The target, a DUF2190 family protein: MNARYWQKGETLDYTATKEAVTNGQVVSLGGRIGVAGNDIAKGETGALHVTGVFIMEKAASVTVTMGAALYFDESEEKITTVAAGNVPAGYAAADAGASDATVLVNIGDPNGAAAEVAAVHDSLALKDTSGKVYDITVSTSGTLTATARE

The starting binder, a nanobody: QVQLVESGGGLVQAGGSLRLSCAASRRTIISYPMAWFRQAPGKEREFVAKISKSGLYTTYGDSVKGRFTISRDNAEYLVYLQMDSLKPEDTAVYYCAAEKPTGRDTYDPKNYYWGQGTQVTVSS

A model of the two together, with the target as the first chain:
Amino acid sequence: MNARYWQKGETLDYTATKEAVTNGQVVSLGGRIGVAGNDIAKGETGALHVTGVFIMEKAASVTVTMGAALYFDESEEKITTVAAGNVPAGYAAADAGASDATVLVNIGDPNGAAAEVAAVHDSLALKDTSGKVYDITVSTSGTLTATARE
Amino acid sequence: QVQLVESGGGLVQAGGSLRLSCAASRRTIISYPMAWFRQAPGKEREFVAKISKSGLYTTYGDSVKGRFTISRDNAEYLVYLQMDSLKPEDTAVYYCAAEKPTGRDTYDPKNYYWGQGTQVTVSS
């Protein structure tokens, strides 16, 4: 038997091994996020939503357009548009302005960008605050160089 | 107004352990990620550890990783720094900090509200 139907998969069983979680708390699974569907005491198993649109706290000064890829910053416990170092969270279900405290996130499609963090790169593209893009490279002696694109 | 009060500092032998506590108001504890920094004489404040509002996510400075543990007790309005395997180079004033809502860089002291500090001295 190669596979058989188990469940619809809108919620998953989650065991809170490190710390208790509360209902509505965002839980990182590394490659995606879930939202706790009940209070889960440490060592206990409860429900984790892995689909749906949720209202989540947004990083300050981040503007979000409907459909934009979104990421969960574990350190701040907020949604951001920055992929590097953050957990894929899904996509924006609506616009959110820079001063808005929250954003609507559809968590069912994690957008898949997190795997790049482990990769070894020949260069790294960085954008300055004016939107100008630089390619960062490292020499055989360990020196970093930023080369402007155009 | 954010007010943070550290306690638990003191003199300890190298290889020993010490637990620092940070007391704050209920509003402060539940509203902000919390952190510890330290400042040795003649040096800049150095990031030590940070814990998210939920307690689920922690970050450590490279020099303390594996030896120090940050935790929080939101019911008692306390944040702890358990310091194990202490070394003389851990001697510093340790500061409890609450991260400002507009903070963007975990390591930047400007992004925090500060306590008064507590002295930790590790003798060789």
């Amino acid at each position: 038997m190669n596979a058989r139907y188990w469940q619809k998969g809108e919620t998953l069983d989650y065991t809170a091994t490190k710390e208790a979680v509360t209902n509505g708390q965002v839980v990182s699974l590394g490659g995606r996020i879930g939202v706790a569907g009940n209070d889960i005491a440490k060592g206990e198993t409860g429900a984790l939503h892995v689909t749906g649109v949720f209202i989540m706290e947004k990083a300050a000064s981040v503007t979000v357009t409907m459909g934009a890829a979104l990421y969960f910053d574990e350190s701040e416990e907020k949604i951001t548009t920055v992929a590097a170092g953050n957990v894929p969270a899904g996509y924006a279900a609506a616009d959110a302005g820079a001063s808005d405290a929250t954003v609507l996130v559809n968590i069912g499609d994690p957008n898949g960008a997190a795997a790049e963090v482990a990769a070894v790169h020949d260069s790294l593209a960085l954008k300055d605050t004016s939107g100008k893009v630089y390619d960062i490279t490292v020499s055989t002696s360990g020196t970093l160089t930023a080369t402007a694109r155009e | 107004q954010v007010q943070l009060v550290e306690s638990g500092g003191g003199l300890v032998q190298a290889g020993g352990s010490l637990r620092l506590s940070c007391a704050a108001s209920r509003r402060t504890i539940i509203s902000y990620p919390m952190a510890w920094f330290r400042q040795a004489p003649g040096k800049e404040r150095e990031f030590v550890a940070k814990i998210s509002k939920s307690g689920l996510y922690t970050t450590y400075g490279d020099s303390v990783k594996g030896r120090f543990t940050i935790s929080r007790d939101n019911a008692e309005y306390l944040v702890y720094l358990q310091m194990d395997s202490l070394k003389p180079e851990d001697t510093a004033v340790y500061y409890c900090a609450a991260e400002k809502p507009t903070g963007r860089d975990t390591y930047d002291p400007k992004n925090y509200y500060w306590g008064q500090g507590t002295q930790v001295t590790v003798s060789s």

The site is an acidic patch of strands and loops. A target loop presents Glu74, Ser75 and Glu76, followed by Glu77 and Lys78, while Val21 and Phe72 offer nonpolar surface. The starting nanobody engages it mainly through CDR2. Numbering runs sequentially along each chain, not by an antibody scheme. All structures and binding outcomes here are computed, not measured. Every change is on the binder, and each mutant is compared with the baseline, the best design so far.

The first mutant is L56K+E99H. Leu56 in CDR2 rests against target Glu19, Val21 and Gln25, and Glu99 in CDR3 lies near the like charge of target Glu76. In this mutant, predicted recognition of the target is poorer than in the baseline. No reliable pose emerges. Losing leucine's nonpolar packing may outweigh any relief of repulsion, though the two effects cannot be separated.

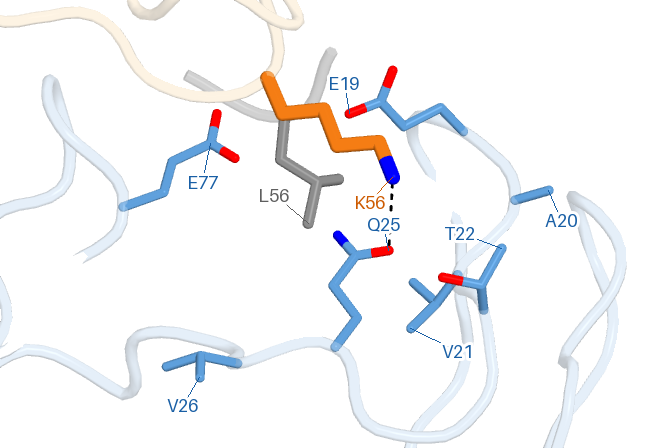
L56K near target Glu19, Val21 and Gln25, with the old side chain gray, the new one orange and target residues blue. The close-ups each come from a single predicted structure, whose polar contacts are dashed; some don't hold up in repeat predictions, and the text doesn't count them.

K50R+Y57F alters two CDR2 residues. Lys50 hydrogen-bonds to target Ser75 and forms a salt bridge with Glu76. Tyr57 bonds to the backbone of target Ser28 and lies against Ser28, Phe72, Glu74 and Glu77. With these changes, affinity is expected to decrease. The binder's placement becomes uncertain, perhaps because phenylalanine lacks the hydrogen-bonding hydroxyl or because arginine fits less well than lysine.

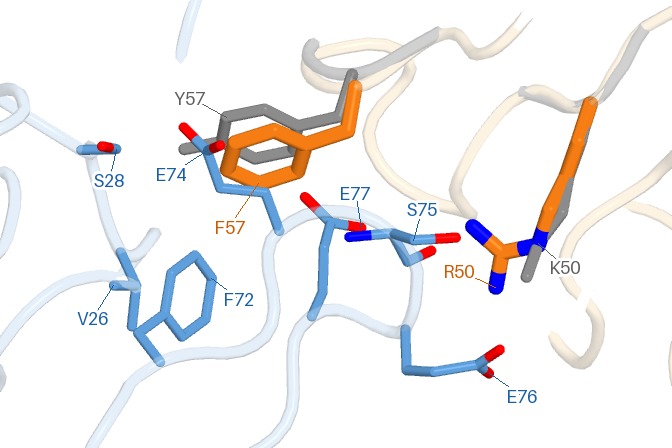
K50R+Y57F laid onto the baseline pose, with target Ser28, Phe72, Ser75 and Glu76.

Y57L+P101T replaces the same tyrosine along with Pro101 in CDR3, which only grazes target Ala60 and Lys78. Per the model, the pair probably lowers affinity. New contacts cannot be assigned, but leucine has neither the ring nor the hydroxyl, and removing proline may loosen CDR3.

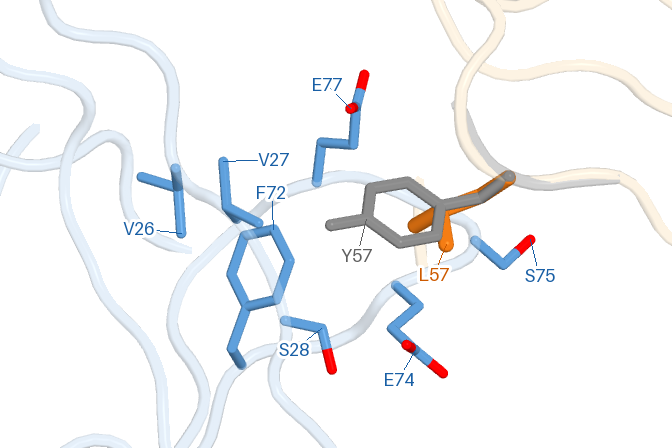
Y57L laid onto the baseline pose, with target Ser28, Phe72, Glu74 and Glu77.

In K53R+G55D+L56S+P101I, the outgoing Lys53 has a salt bridge to target Glu57 and a backbone hydrogen bond to Glu77. Gly55 brushes target Glu19, while Leu56 and Pro101 sit as described above. Computed binding suffers from this set, and no dependable complex results. Serine gives up most of leucine's packing surface, and Asp55 may repel target Glu19 or strain the CDR2 turn.

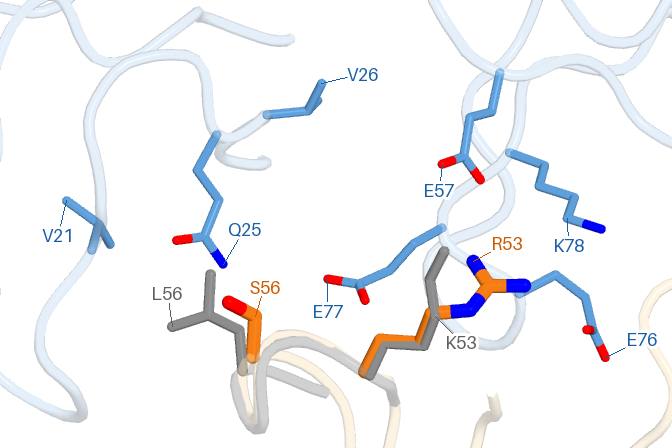
K53R and L56S laid onto the baseline pose, with target Val21, Gln25, Glu57 and Glu77.

S52K+E99R puts positive charges in place of Ser52, a CDR2 residue that touches and hydrogen-bonds to target Glu77, and of Glu99 near target Glu76. Modelled recognition is poorer than in the baseline, with no settled pose. Although the charges complement the site, lysine may be too long for the space serine occupies.

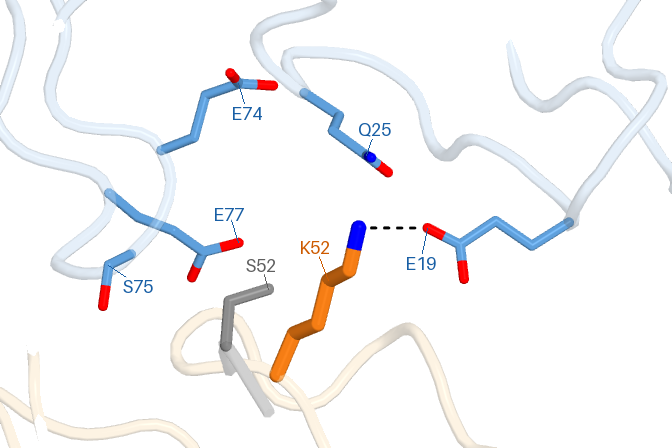
S52K with target Gln25, Glu74, Ser75 and Glu77.

P33H+T102D changes two residues with only glancing contacts: Pro33 in CDR1, by target Glu76, and Thr102 in CDR3, by target Ala60. With this pair, affinity is predicted to increase greatly, and the mutant becomes the baseline. His33 hydrogen-bonds to the backbone of target Glu76 and lies against Glu76 and Glu77, whereas Asp102 has no steady contact at this stage. Binder Lys50 and Tyr57 gain bonds to the backbones of target Ser75 and Val26 respectively, and binder Ser54 loses its bond to target Gln25. The contacts suggest that histidine gives CDR1 a hold on the acidic loop, but Asp102 may also contribute.

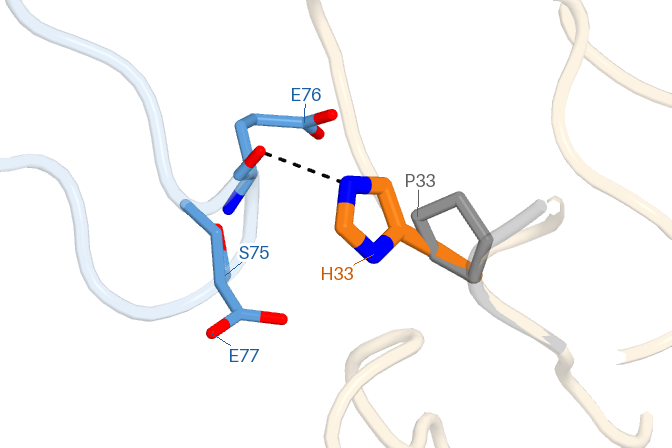
P33H with target Ser75, Glu76 and Glu77, the old binder laid onto the new pose.

Next is K50H+K53R+T106N+Y107R. Lys50 engages target Ser75 and Glu76, and Lys53 engages target Glu57 and Glu77. In CDR3, Thr106 skims target Ser75 and Glu76, and Tyr107 has no lasting contact. Per the model, the set probably boosts affinity, and all four changes carry forward. Asn106 hydrogen-bonds to target Ser75 and Glu76, while His50 rests on Ser75 without lysine's hydrogen bond or salt bridge. Arg53 keeps the bridge to target Glu57 but not the backbone bond to Glu77. Arg107 finds no steady partner, and Leu56 loses touch with target Glu19. The asparagine's new bonds plausibly help offset these losses, though no single change is isolated.

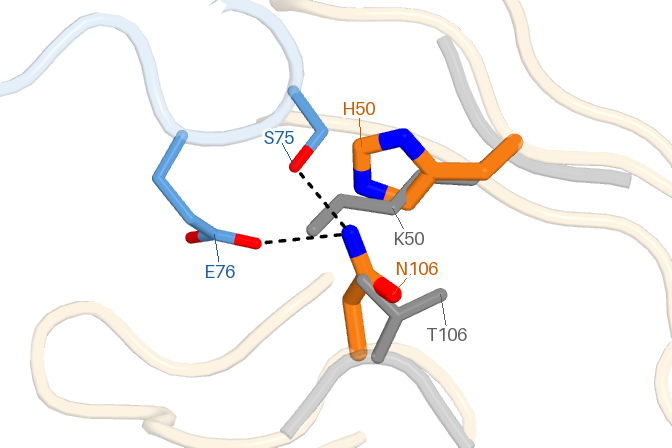
K50H and T106N with target Ser75 and Glu76.

L56K+Y57K replaces Leu56, now against target Val21 and Gln25, and Tyr57, which bonds to the backbones of target Val26 and Ser28 beside Phe72. The pair badly hurts computed binding, leaving no credible pose. This edge of the site probably needs nonpolar and aromatic packing more than extra positive charge.

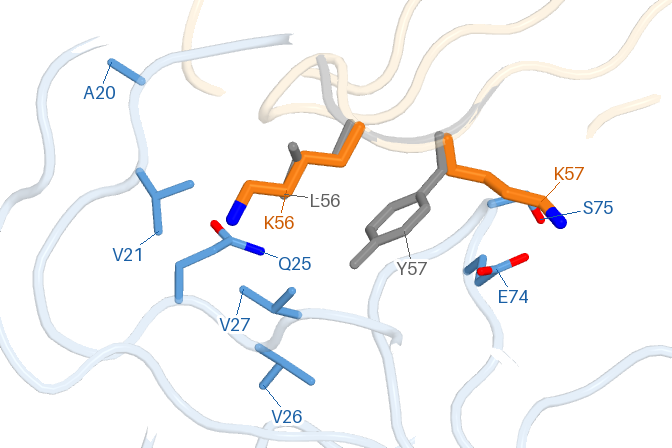
L56K+Y57K laid onto the baseline pose, with target Val21, Gln25, Val26 and Glu74.

H33P+N106S restores the original proline in place of His33, which holds the backbone of target Glu76, and shortens Asn106, the partner of target Ser75 and Glu76. Predicted recognition is far poorer than in the baseline, and the interface is unresolved. Proline cannot donate a hydrogen bond and serine may fall short, so two holds on the same target loop could be lost together.

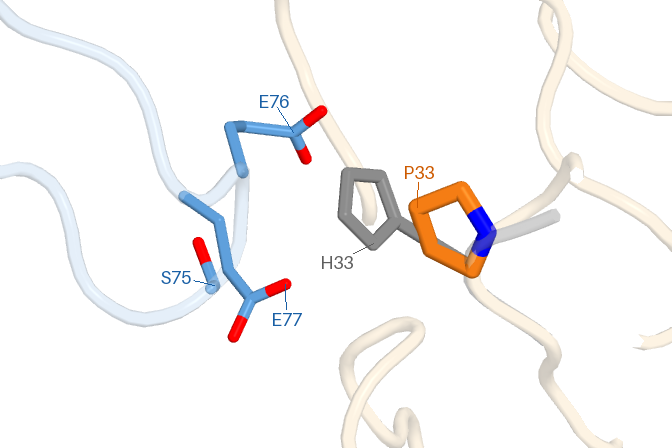
H33P laid onto the baseline pose, with target Ser75, Glu76 and Glu77.

I29F+G103A changes Ile29 in CDR1 and Gly103 in CDR3, neither in steady contact with the target. With these changes, affinity is expected to increase, and both join the baseline. Phe29 makes no lasting contact, Ala103 just reaches target Glu76, and binder Leu56 regains its contact with target Glu19. These small differences do not explain the gain; an indirect effect on loop shape is possible.

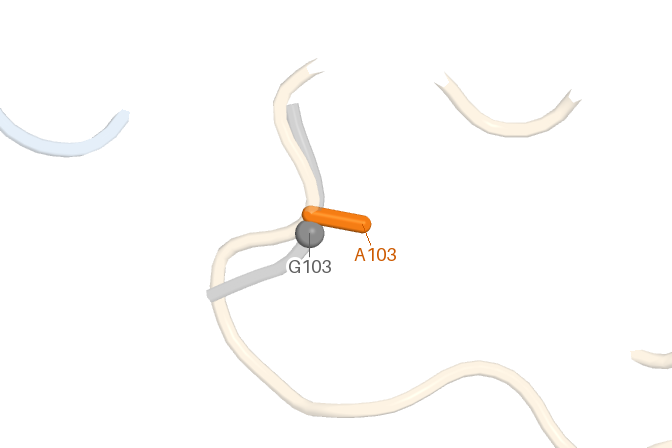
G103A, with no target residue close enough to be drawn.

S52F+A103E replaces Ser52, bonded to target Glu77, and Ala103, at the fringe of target Glu76. Per the model, this probably lowers affinity sharply, and no trustworthy pose is found. Phenylalanine, like lysine before it, may crowd position 52, while Glu103 may be repelled by the acidic loop.

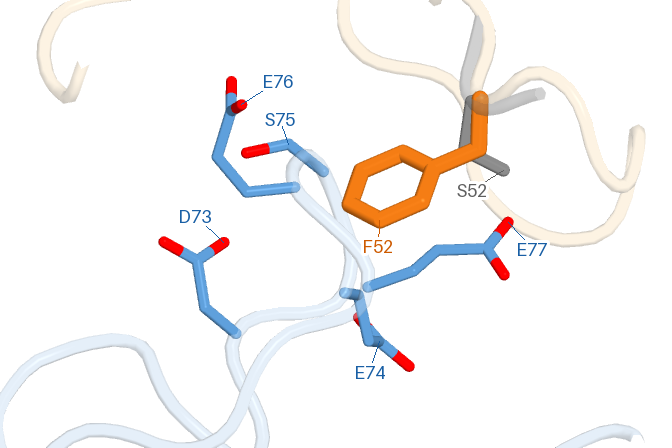
S52F laid onto the baseline pose, with target Asp73 through Glu77.

Y57L+D102G changes Tyr57, still against target Ser28 and Phe72, and Asp102, which in this baseline touches target Ala60 and forms a salt bridge with Lys78. The pair severely hurts modelled binding. With no firm pose to inspect, the likely costs are the tyrosine's ring and hydrogen bonds, the salt bridge, or both.

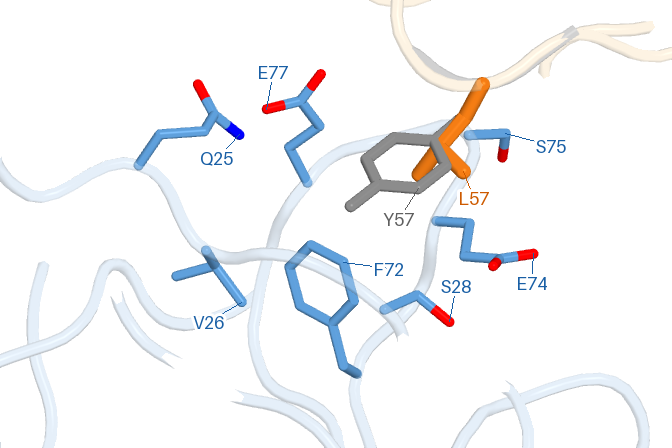
Y57L laid onto the baseline pose, with target Val26, Ser28, Phe72 and Glu77.

H33R+E99H+D102F+N106T alters three binder residues around target Glu76, namely the hydrogen-bonding His33 and Asn106 and the like-charged Glu99, plus Asp102, the partner of target Lys78. In this mutant, predicted recognition falls far below the baseline, and its contacts cannot be read. Removing acids and adding arginine apparently cannot make up for disturbing specific polar contacts.

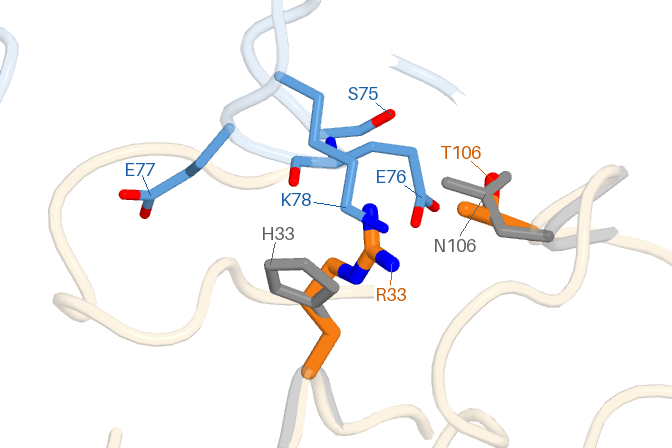
H33R and N106T laid onto the baseline pose, with target Ser75 through Lys78.

H33T+H50V+Y57I+D102W spans all three CDRs. His33 lies on target Glu76 and Glu77, His50 on target Ser75, Tyr57 by target Phe72, and Asp102 by target Lys78. With this set, affinity is expected to decrease steeply. The binder has no clear placement, probably because several hydrogen bonds, ring contacts and a salt bridge are disturbed at once.

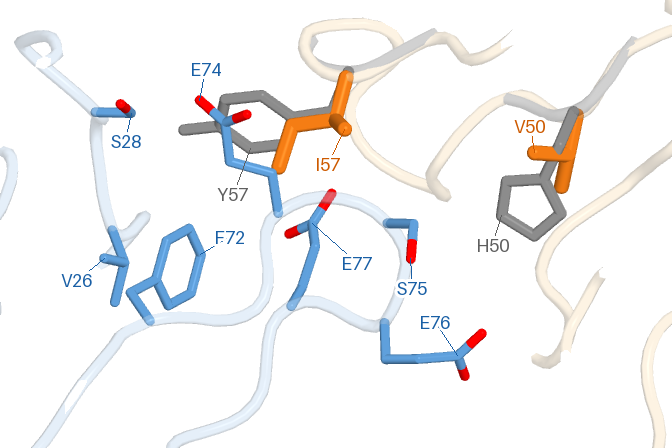
H50V and Y57I laid onto the baseline pose, with target Ser28, Phe72, Ser75 and Glu76.

S52E+Y57H replaces two CDR2 residues that both touch target Glu77, Ser52 with a hydrogen bond and Tyr57 through packing. Per the model, affinity probably drops a long way, and no convincing complex forms. Glu52 would put a larger, like-charged group beside target Glu77, and histidine may not reach the target backbone as tyrosine does.

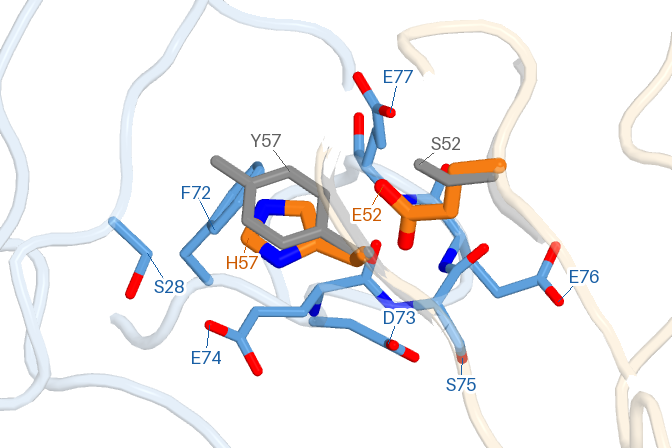
S52E+Y57H laid onto the baseline pose, with target Ser28, Phe72, Glu74 and Glu77.

In R53N+S54H+R104Q+N106D, the outgoing Arg53 pairs with target Glu57 and leans on Glu77, and Ser54 hydrogen-bonds to that same Glu77. Arg104 grazes target Ala60 and Ser61, and Asn106 bonds to target Ser75 and Glu76. This set greatly harms computed binding and leaves the pose undetermined. Losing two positive charges and adding an acid beside target Glu76 probably suits the site poorly, and histidine may crowd position 54.

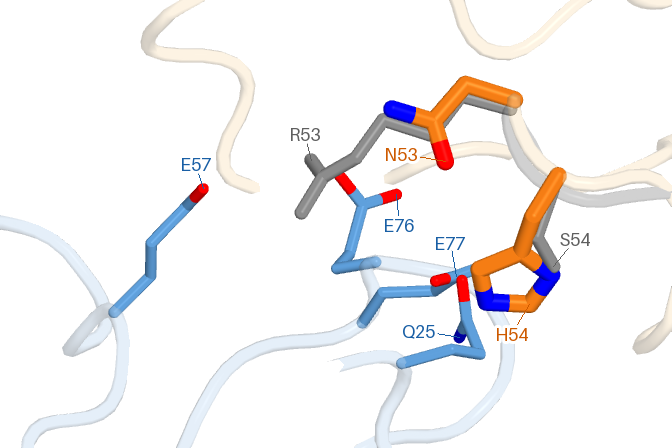
R53N and S54H laid onto the baseline pose, with target Gln25, Glu57, Glu76 and Glu77.

The best design overall is the baseline reached with I29F+G103A, which differs from the start by I29F+P33H+K50H+K53R+T102D+G103A+T106N+Y107R. It is predicted to bind far better than the starting nanobody, and its interface is modelled with confidence.

Its sequence: QVQLVESGGGLVQAGGSLRLSCAASRRTFISYHMAWFRQAPGKEREFVAHISRSGLYTTYGDSVKGRFTISRDNAEYLVYLQMDSLKPEDTAVYYCAAEKPDARDNRDPKNYYWGQGTQVTVSS

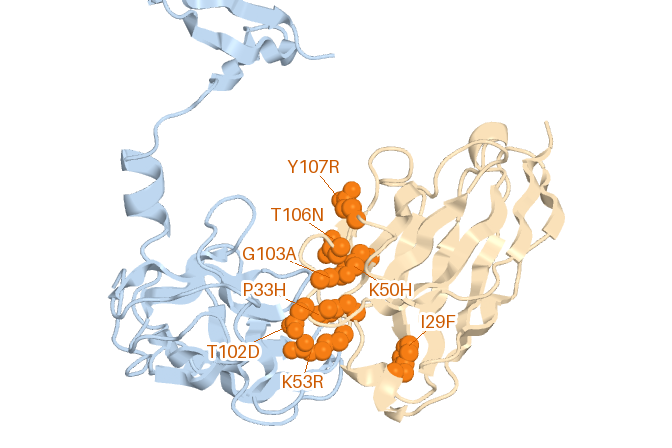
The final complex, with the target pale blue, the binder pale orange and side chains that differ from the start as orange spheres.

The predictions favor a binder that surrounds target Ser75, Glu76 and Glu77 with well-placed polar side chains: His33 from CDR1, small serines at 52 and 54 from CDR2, and Asn106 from CDR3, with His50 packed alongside. Next to these they favor nonpolar Leu56 against target Val21, and Tyr57, which combines aromatic packing on target Phe72 with hydrogen bonds to the target backbone. Charges appear most useful where they have a partner, a basic residue at binder position 53 for target Glu57 and an acid at 102 for target Lys78. Binder Phe29, Ala103 and Arg107 come with improved mutants but have no clear interface role.

Because every mutant combines changes, these preferences are inferences. The predictions argue against bulky or charged residues at binder position 52, polar replacements for Leu56, and any tested substitute for Tyr57, even phenylalanine. They also argue against trading established contacts for positive charge simply because the site is acidic. Binder Glu99 remains close to target Glu76, but it is only ever changed together with a residue that makes direct contacts, so the value of relieving that repulsion is still open.